Student: The target is a DUF1795 domain-containing protein from Streptosporangiales.

Target sequence: MQWQRIEKPDFGYAVHVPQSWDERPPNLKNSPWETARFGDPTDRRHTVIVFRARTLPGWTAAEVAEEVQTSLRAAGFDDFRITDAQVSGRTGARLDCAKYDTGRVWAVRHYFVVHDDVRFTLGCGSFIPEEDDPLFAAMAERFEILNPV

Starting minibinder: DELFERYEEKVDEITQNFRESLEDDDEDPAEAYQRLAESMSLLGSAAKAAKKNDEGREVLEDAIDNR

A model of the two together, with the target as the first chain:
């Protein structure tokens, strides 16, 4: 797999995405904490959106995942599962769910990590999760938290 | 409480913008729902914290100000 590294120093992270993917501007009107989104420019079968926000002191990635699960359930997503996952070489959380549409399923894999009261989310989605799940896991492993310490 | 009035205004703003984006057919609806849910999760959890203590109120203020 050929990767490109995209640095976001003002947000304190770097992300690795496939060399063939493009970055698109974040949708700040509807998603104020979205910092960037990435995907294949020729196919909208998958996307990764990076969110960054201050989190409650002492909250874990799993607690963040539980709150996001509640919101996704209210938005009509189903098939929820939360598990531990490695993100940036740290113990984080992965939230799985899906939204059903006529003739297709949008699968969601959110990877969460919390560092110094900042929550980072790799909001990964795909119409073909069996092909993309290894890719999303690799992106979560290669995610970098850029610390001034 | 002025802070919670600002919170409700922020929720209404984001919700309205989401509805408008669905009408403009700018993105896949499922992706739009995914994005909205993350934003509401952030605001909702911050609002819960703000009801508990002053540190929580600071978190809510930061969320409303997009920090």
């Amino acid at each position: 797999m050929q990767w490109q590294r995209i640095e976001k120093p003002d947000f304190g992270y770097a992300v690795h995405v496939p060399q063939s993917w493009d970055e698109r501007p974040p949708n700040l009107k509807n998603s104020p904490w979205e910092t960037a989104r990435f995907g294949d420019p020729t196919d909208r079968r998958h996307t990764v959106i990076v969110f960054r926000a201050r989190t409650l002191p002492g909250w874990t990635a799993a607690e963040v995942a539980e709150e996001v699960q509640t919101s996704l359930r209210a938005a009509g997503f189903d098939d929820f599962r939360i598990t531990d996952a490695q993100v940036s070489g740290r113990t984080g959380a992965r939230l799985d769910c899906a939204k059903y549409d006529t003739g297709r399923v949008w699968a969601v894999r959110h990877y969460f990590v919390v560092h110094d009261d900042v929550r980072f989310t790799l909001g990964c989605g795909s119409f073909i999760p069996e092909e993309d799940d290894p890719l999303f896991a690799a992106m979560a492993e290669r995610f970098e938290i850029l610390n001034p310490v | 409480d002025e802070l919670f009035e600002r919170y409700e205004e922020k929720v209404d703003e984001i919700t309205q913008n989401f509805r408008e984006s669905l009408e403009d057919d700018d993105e896949d609806p499922a992706e739009a729902y995914q994005r909205l849910a993350e934003s509401m999760s952030l605001l909702g959890s911050a609002a819960k914290a703000a009801k508990k203590n002053d540190e929580g109120r600071e978190v809510l203020e930061d969320a409303i100000d997009n920090r």

Tutor: All structures here are modelled, so every effect on binding is a prediction rather than a measurement.

Student: Does p.Ile14Lys/p.Leu43Val weaken the interaction between the binder and the target?

Tutor: Yes, it is predicted to. Binder Ile14 rests against target Pro32 and Trp33, whereas lysine keeps only the proline contact. The smaller Val43 still touches Trp33. Poorer nonpolar cover for that ring may be the cost, though the edits cannot be judged separately. The start remains the incumbent.

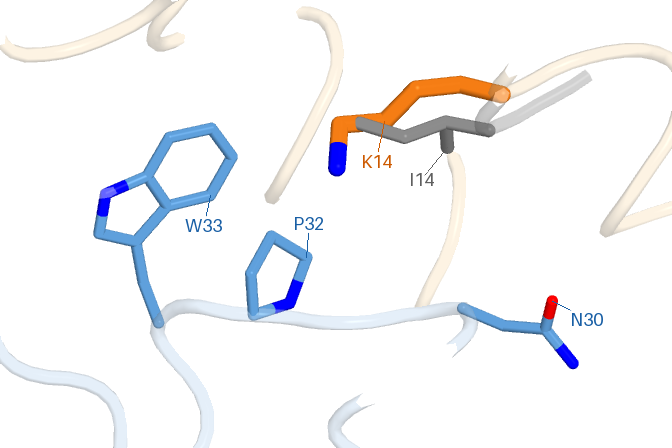
The p.Ile14Lys edit, old side chain gray and new orange, with target Asn30, Pro32 and Trp33 in blue. Only one of the repeated predictions is pictured each time, with dashes for its possible hydrogen bonds; the text follows the consensus of the predictions, so the two can differ.

Student: Can you tell me whether p.Glu38Met improves or worsens binding?

Tutor: Improves it, in the model. Binder Glu38 lies against target Phe51 and Thr121, hydrogen-bonding to the latter and forming a salt bridge with Arg119. Methionine gives up those polar bonds, keeps the packing and adds target Val68 and His110. This largely nonpolar pocket probably prefers a flexible hydrophobic chain to a charge that must shed water. This variant becomes the incumbent.

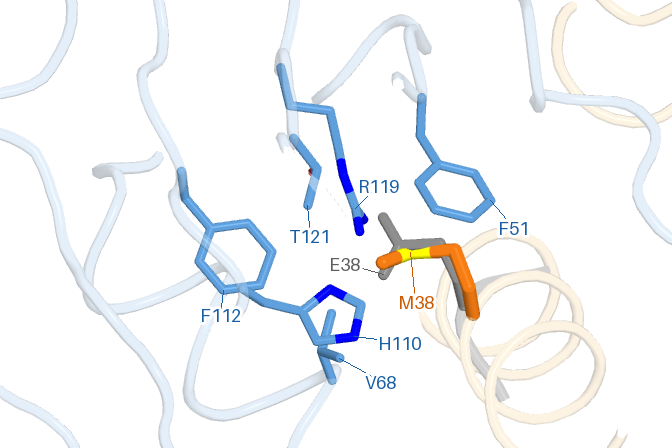
The p.Glu38Met edit among target Phe51, Val68, His110, Arg119 and Thr121.

Student: Should p.Ala37Leu go into the affinity-maturation round?

Tutor: No; it is predicted to undermine binding severely. Binder Ala37 sits against target Ser71 and Leu72. Leucine leaves Ser71 and reaches target Phe77, Val108 and His110, while binder Tyr33 loses target Ala75. Despite the extra contacts, its bulk may keep the binder's second helix from seating.

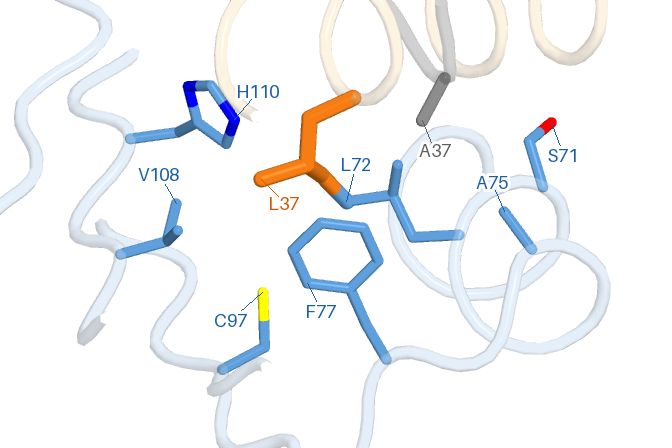
The p.Ala37Leu edit with target Ser71, Leu72, Phe77, Val108 and His110.

Student: Would p.Gln34Glu tighten or loosen the grip on the target?

Tutor: Neither, the model suggests. Like glutamine, glutamate hydrogen-bonds to target Trp106 and His110 and touches Val108. It adds packing against target Phe77 and His110, but the preserved shape and bonds seem to matter more. The incumbent keeps Gln34.

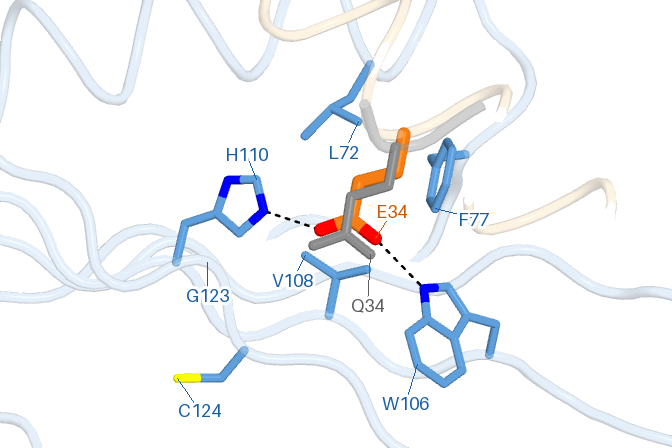
The p.Gln34Glu edit with target Phe77, Trp106, Val108 and His110.

Student: Does p.Asp26Asn/p.Leu43Glu weaken the interaction?

Tutor: Yes, the predicted weakening is large. Binder position 26, in a loop, makes no lasting target contact either way. Glu43 still meets target Trp33, but puts a charge where leucine offered a nonpolar surface, and binder Ile14 loses target Pro32. That makes Glu43 the likelier cause, although this trial does not isolate it.

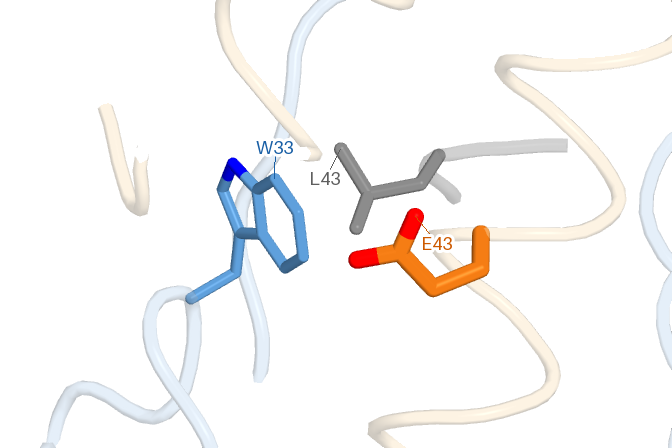
The p.Leu43Glu edit beside target Trp33.

Student: Can you tell me whether p.Ser39Tyr improves or worsens binding?

Tutor: Worsens it greatly, by prediction. Binder Ser39 hydrogen-bonds to the backbone of target Asn30 and tucks against Trp33. Tyrosine spreads along that loop without the bond, and binder Ile14 loses both target Pro32 and Trp33. The ring probably crowds a snug junction.

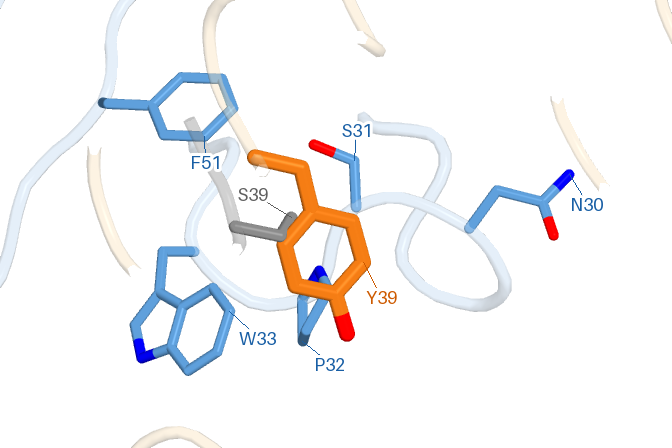
The p.Ser39Tyr edit with target Asn30, Ser31, Pro32 and Trp33.

Student: Should p.Arg35Ala/p.Glu58Asp go forward?

Tutor: No; computed binding falls sharply. Binder Arg35 forms a salt bridge with target Glu34 and lies along Asn27, Ser31, Arg37 and Ile49, whereas alanine only grazes Ser31 and Arg37. Shortening binder Glu58, on the third helix, also breaks its salt bridge with target Arg54. Either loss could contribute.

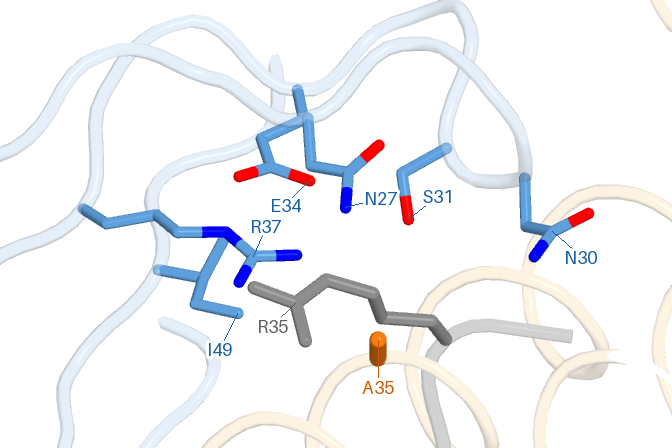
The p.Arg35Ala edit with target Asn27, Ser31, Glu34, Arg37 and Ile49.

Student: Would p.Ser39Asn/p.Leu43Phe tighten or loosen the grip?

Tutor: Loosen it considerably, in the model. Binder Asn39 keeps the backbone bond to target Asn30 and adds a hydrogen bond to Ser31, while Phe43 still touches target Trp33. However, binder Ile14 loses that tryptophan, suggesting that the larger side chains disturb the fit around it.

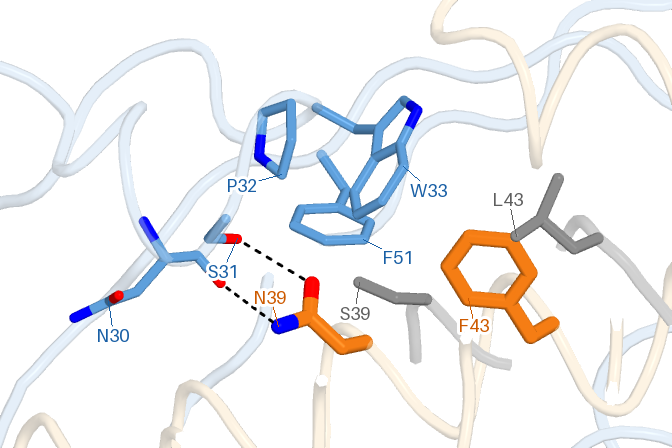
The p.Ser39Asn/p.Leu43Phe edits with target Asn30, Ser31 and Trp33.

Student: Does p.Leu43Phe alone weaken the interaction?

Tutor: Yes, it is enough for a large predicted loss. Phenylalanine contacts target Trp33 as leucine does, but binder Ile14 again loses that ring, and binder Met38 loses target Val68. A rigid aromatic group seems to fit only at its neighbours' expense. The incumbent still carries just p.Glu38Met.

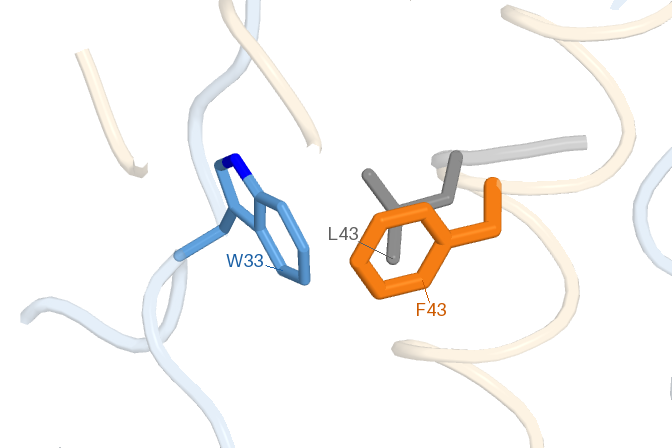
The p.Leu43Phe edit beside target Trp33.

Student: Can you tell me whether p.Leu42Ile/p.Ser45Met improves or worsens binding?

Tutor: Improves it greatly, by prediction. Binder Ile42 keeps leucine's contacts with target Trp33, Ala53 and Arg119. Further along the second helix, Ser45 touches only target Glu67, while methionine also reaches Trp59, Val64 and Arg119. Binder Ser41 gains a hydrogen bond to that arginine too. Covering the hydrophobic patch is a plausible explanation, but the credit belongs to the pair, and both join the incumbent.

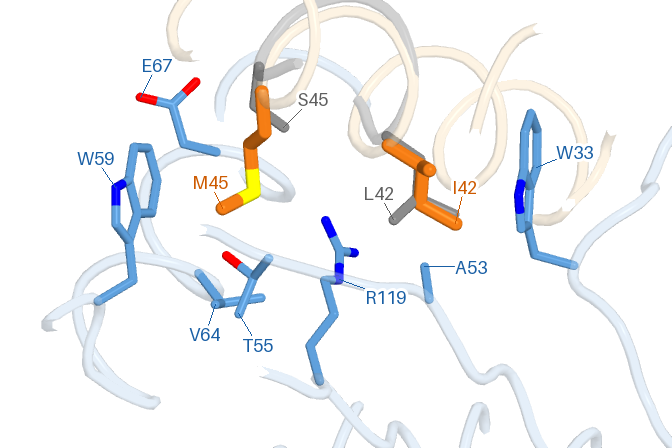
The p.Leu42Ile/p.Ser45Met edits with target Trp33, Ala53, Trp59, Val64, Glu67 and Arg119.

Student: Should p.Ala32Leu go into the maturation round?

Tutor: Yes; it is expected to boost binding. Binder Ala32 has no lasting target contact, while leucine reaches target Asn30, as binder Arg35 now does too. Extra cover for this loop apparently outweighs binder Glu31 losing target Thr47. The incumbent takes on Leu32.

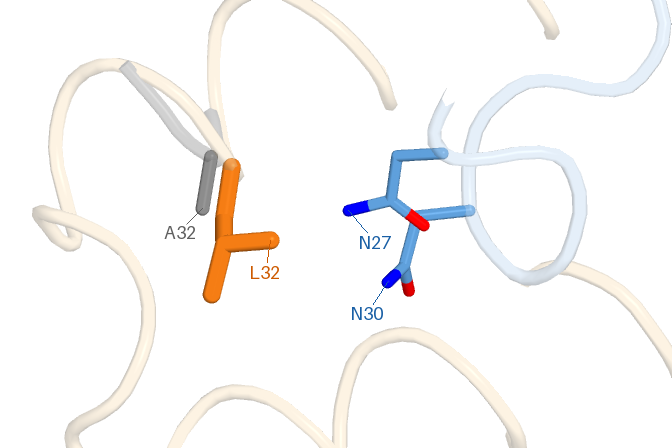
The p.Ala32Leu edit near target Asn27 and Asn30.

Student: Would p.Tyr33Glu tighten or loosen the grip?

Tutor: Likely neither, as modelled. Binder Tyr33 lies against target Ala75, Phe77 and Lys99. Glutamate keeps Phe77, drops Ala75 and forms a salt bridge with Lys99, perhaps an even trade of packing for charge pairing. Tyr33 stays.

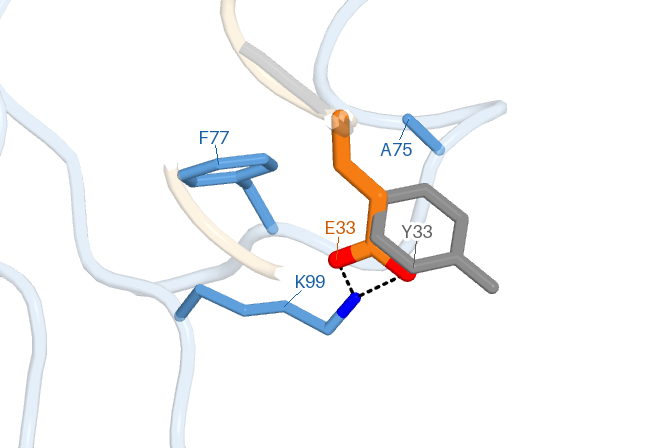
The p.Tyr33Glu edit with target Ala75, Phe77 and Lys99.

Student: Does p.Glu55Gln/p.Glu58Asp weaken the interaction?

Tutor: No, the predicted interaction is essentially unaffected. Binder Gln55 keeps target Leu56 and adds Pro57, while Asp58 loses the salt bridge to target Arg54. That bridge looks dispensable, which points to losing binder Arg35 as the main problem with p.Arg35Ala/p.Glu58Asp. The incumbent is unchanged.

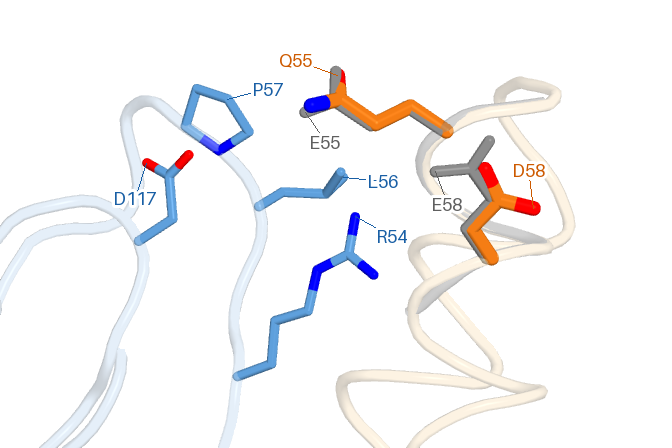
The p.Glu55Gln/p.Glu58Asp edits with target Arg54, Leu56 and Pro57.

Student: Can you tell me whether p.Asp54Pro/p.Ile64Val improves or worsens binding?

Tutor: Neither; it looks neutral in the model. Both positions belong to the binder's third helix and make no persistent target contact before or after. Neither edit is kept.

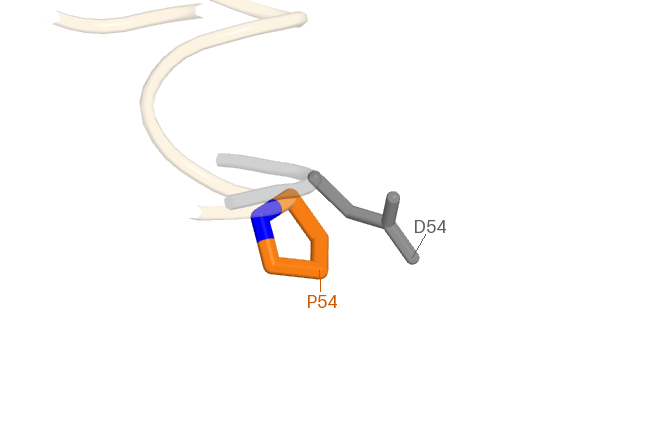
The p.Asp54Pro edit, with no target residue near enough to draw.

Student: Should p.Ala30Val go into the maturation round?

Tutor: Optional; predicted binding seems unaffected. Binder Ala30, early in the second helix, touches target Lys99 and Trp106. Valine keeps the tryptophan and exchanges Lys99 for target Asp101 and Phe127. There appears to be room but little reward, so the incumbent retains alanine.

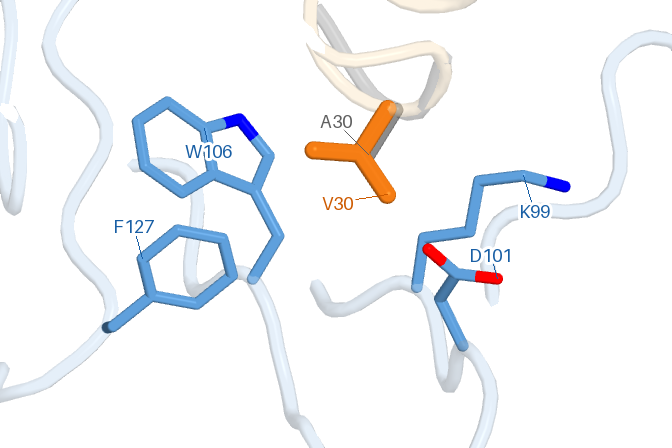
The p.Ala30Val edit with target Lys99, Asp101, Trp106 and Phe127.

Student: Would p.Glu27Gln tighten or loosen the grip?

Tutor: Neither is expected. This binder loop residue loses its salt bridge with target Arg37 but still hydrogen-bonds to target Asn27, and binder Glu31 regains its bond to target Thr47. The bridge may be worth little, or its loss may be offset. Glu27 stays.

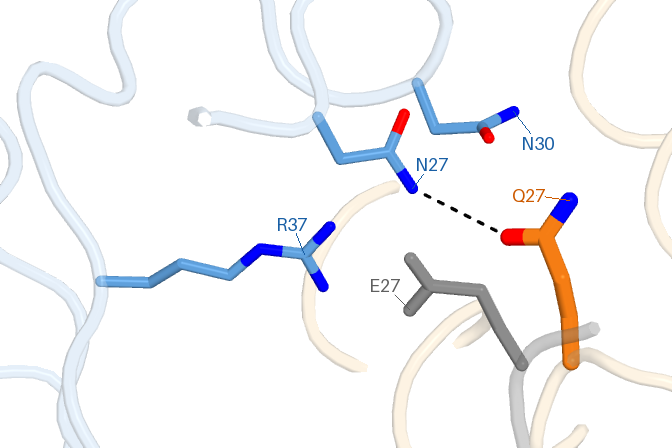
The p.Glu27Gln edit with target Asn27, Asn30 and Arg37.

Student: Does p.Ser39Asn on its own weaken the interaction?

Tutor: Yes, it weakens the modelled interaction. Asparagine trades serine's bond to the target Asn30 backbone for bonds to target Ser31 and the Trp33 backbone. Meanwhile, binder Leu32 and Arg35 both lose Asn30. As with tyrosine, extra size seems to unsettle the fit along this loop, so serine remains.

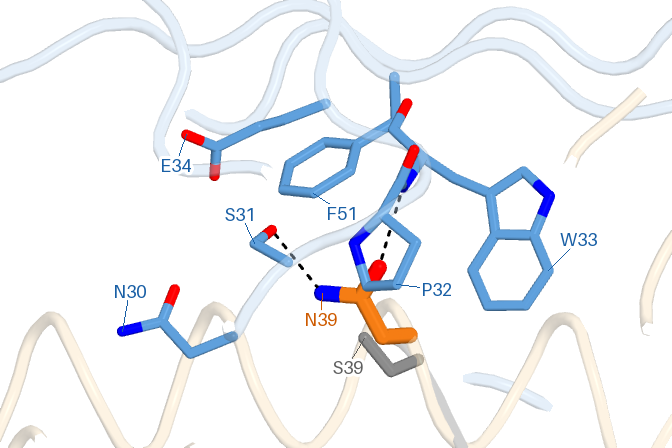
The p.Ser39Asn edit with target Asn30, Ser31, Pro32 and Trp33.

Student: Can you tell me whether p.Glu55Asn improves or worsens binding?

Tutor: Neither; the prediction is neutral. Binder Glu55 leans on target Leu56, while the shorter asparagine only brushes Leu56 and Arg54. That contact apparently contributes little, and the incumbent stands.

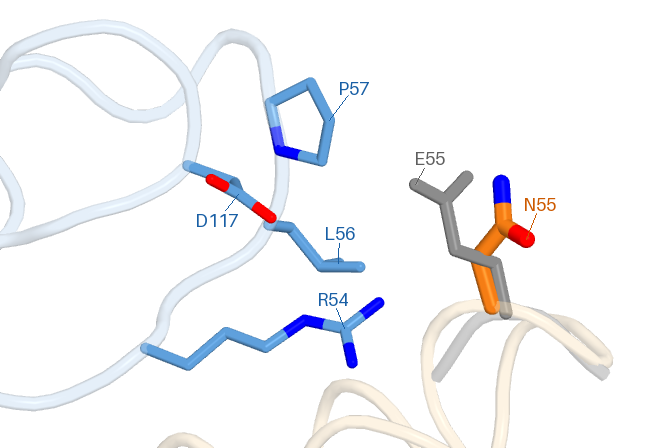
The p.Glu55Asn edit with target Arg54, Leu56 and Pro57.

Student: Which design comes out best overall?

Tutor: The one carrying p.Ala32Leu/p.Glu38Met/p.Leu42Ile/p.Ser45Met. It is predicted to bind far better than the start, with a confidently modelled interface.

Its sequence: DELFERYEEKVDEITQNFRESLEDDDEDPAELYQRLAMSMSILGMAAKAAKKNDEGREVLEDAIDNR

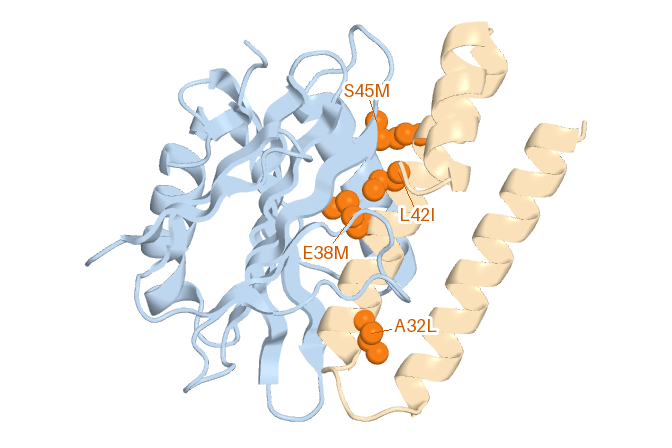
The whole final complex, target pale blue and binder pale orange, with side chains that differ from the start as orange spheres.

Student: So what does this target want from a binder?

Tutor: The predictions favor hydrophobic side chains along the binder's second helix, where there is room. Met38 occupies the pocket by target Phe51 and Val68, Ile42 with Met45 covers the stretch from target Trp33 to Trp59 and Val64, and Leu32 reaches target Asn30. Around target Trp33, they favor aliphatic binder residues at 14 and 43 and a small, hydrogen-bonding serine at 39.

They also favor keeping binder Arg35 opposite target Glu34, and accept glutamine or glutamate at binder position 34 for bonding to target Trp106 and His110. Binder positions 27, 30, 33, 55 and 58 appear more tolerant. What they disfavor is extra bulk at binder positions 37 and 39, phenylalanine at 43 and, judging from paired edits, removing the long basic side chain at 35 or placing a charge at 14 or 43.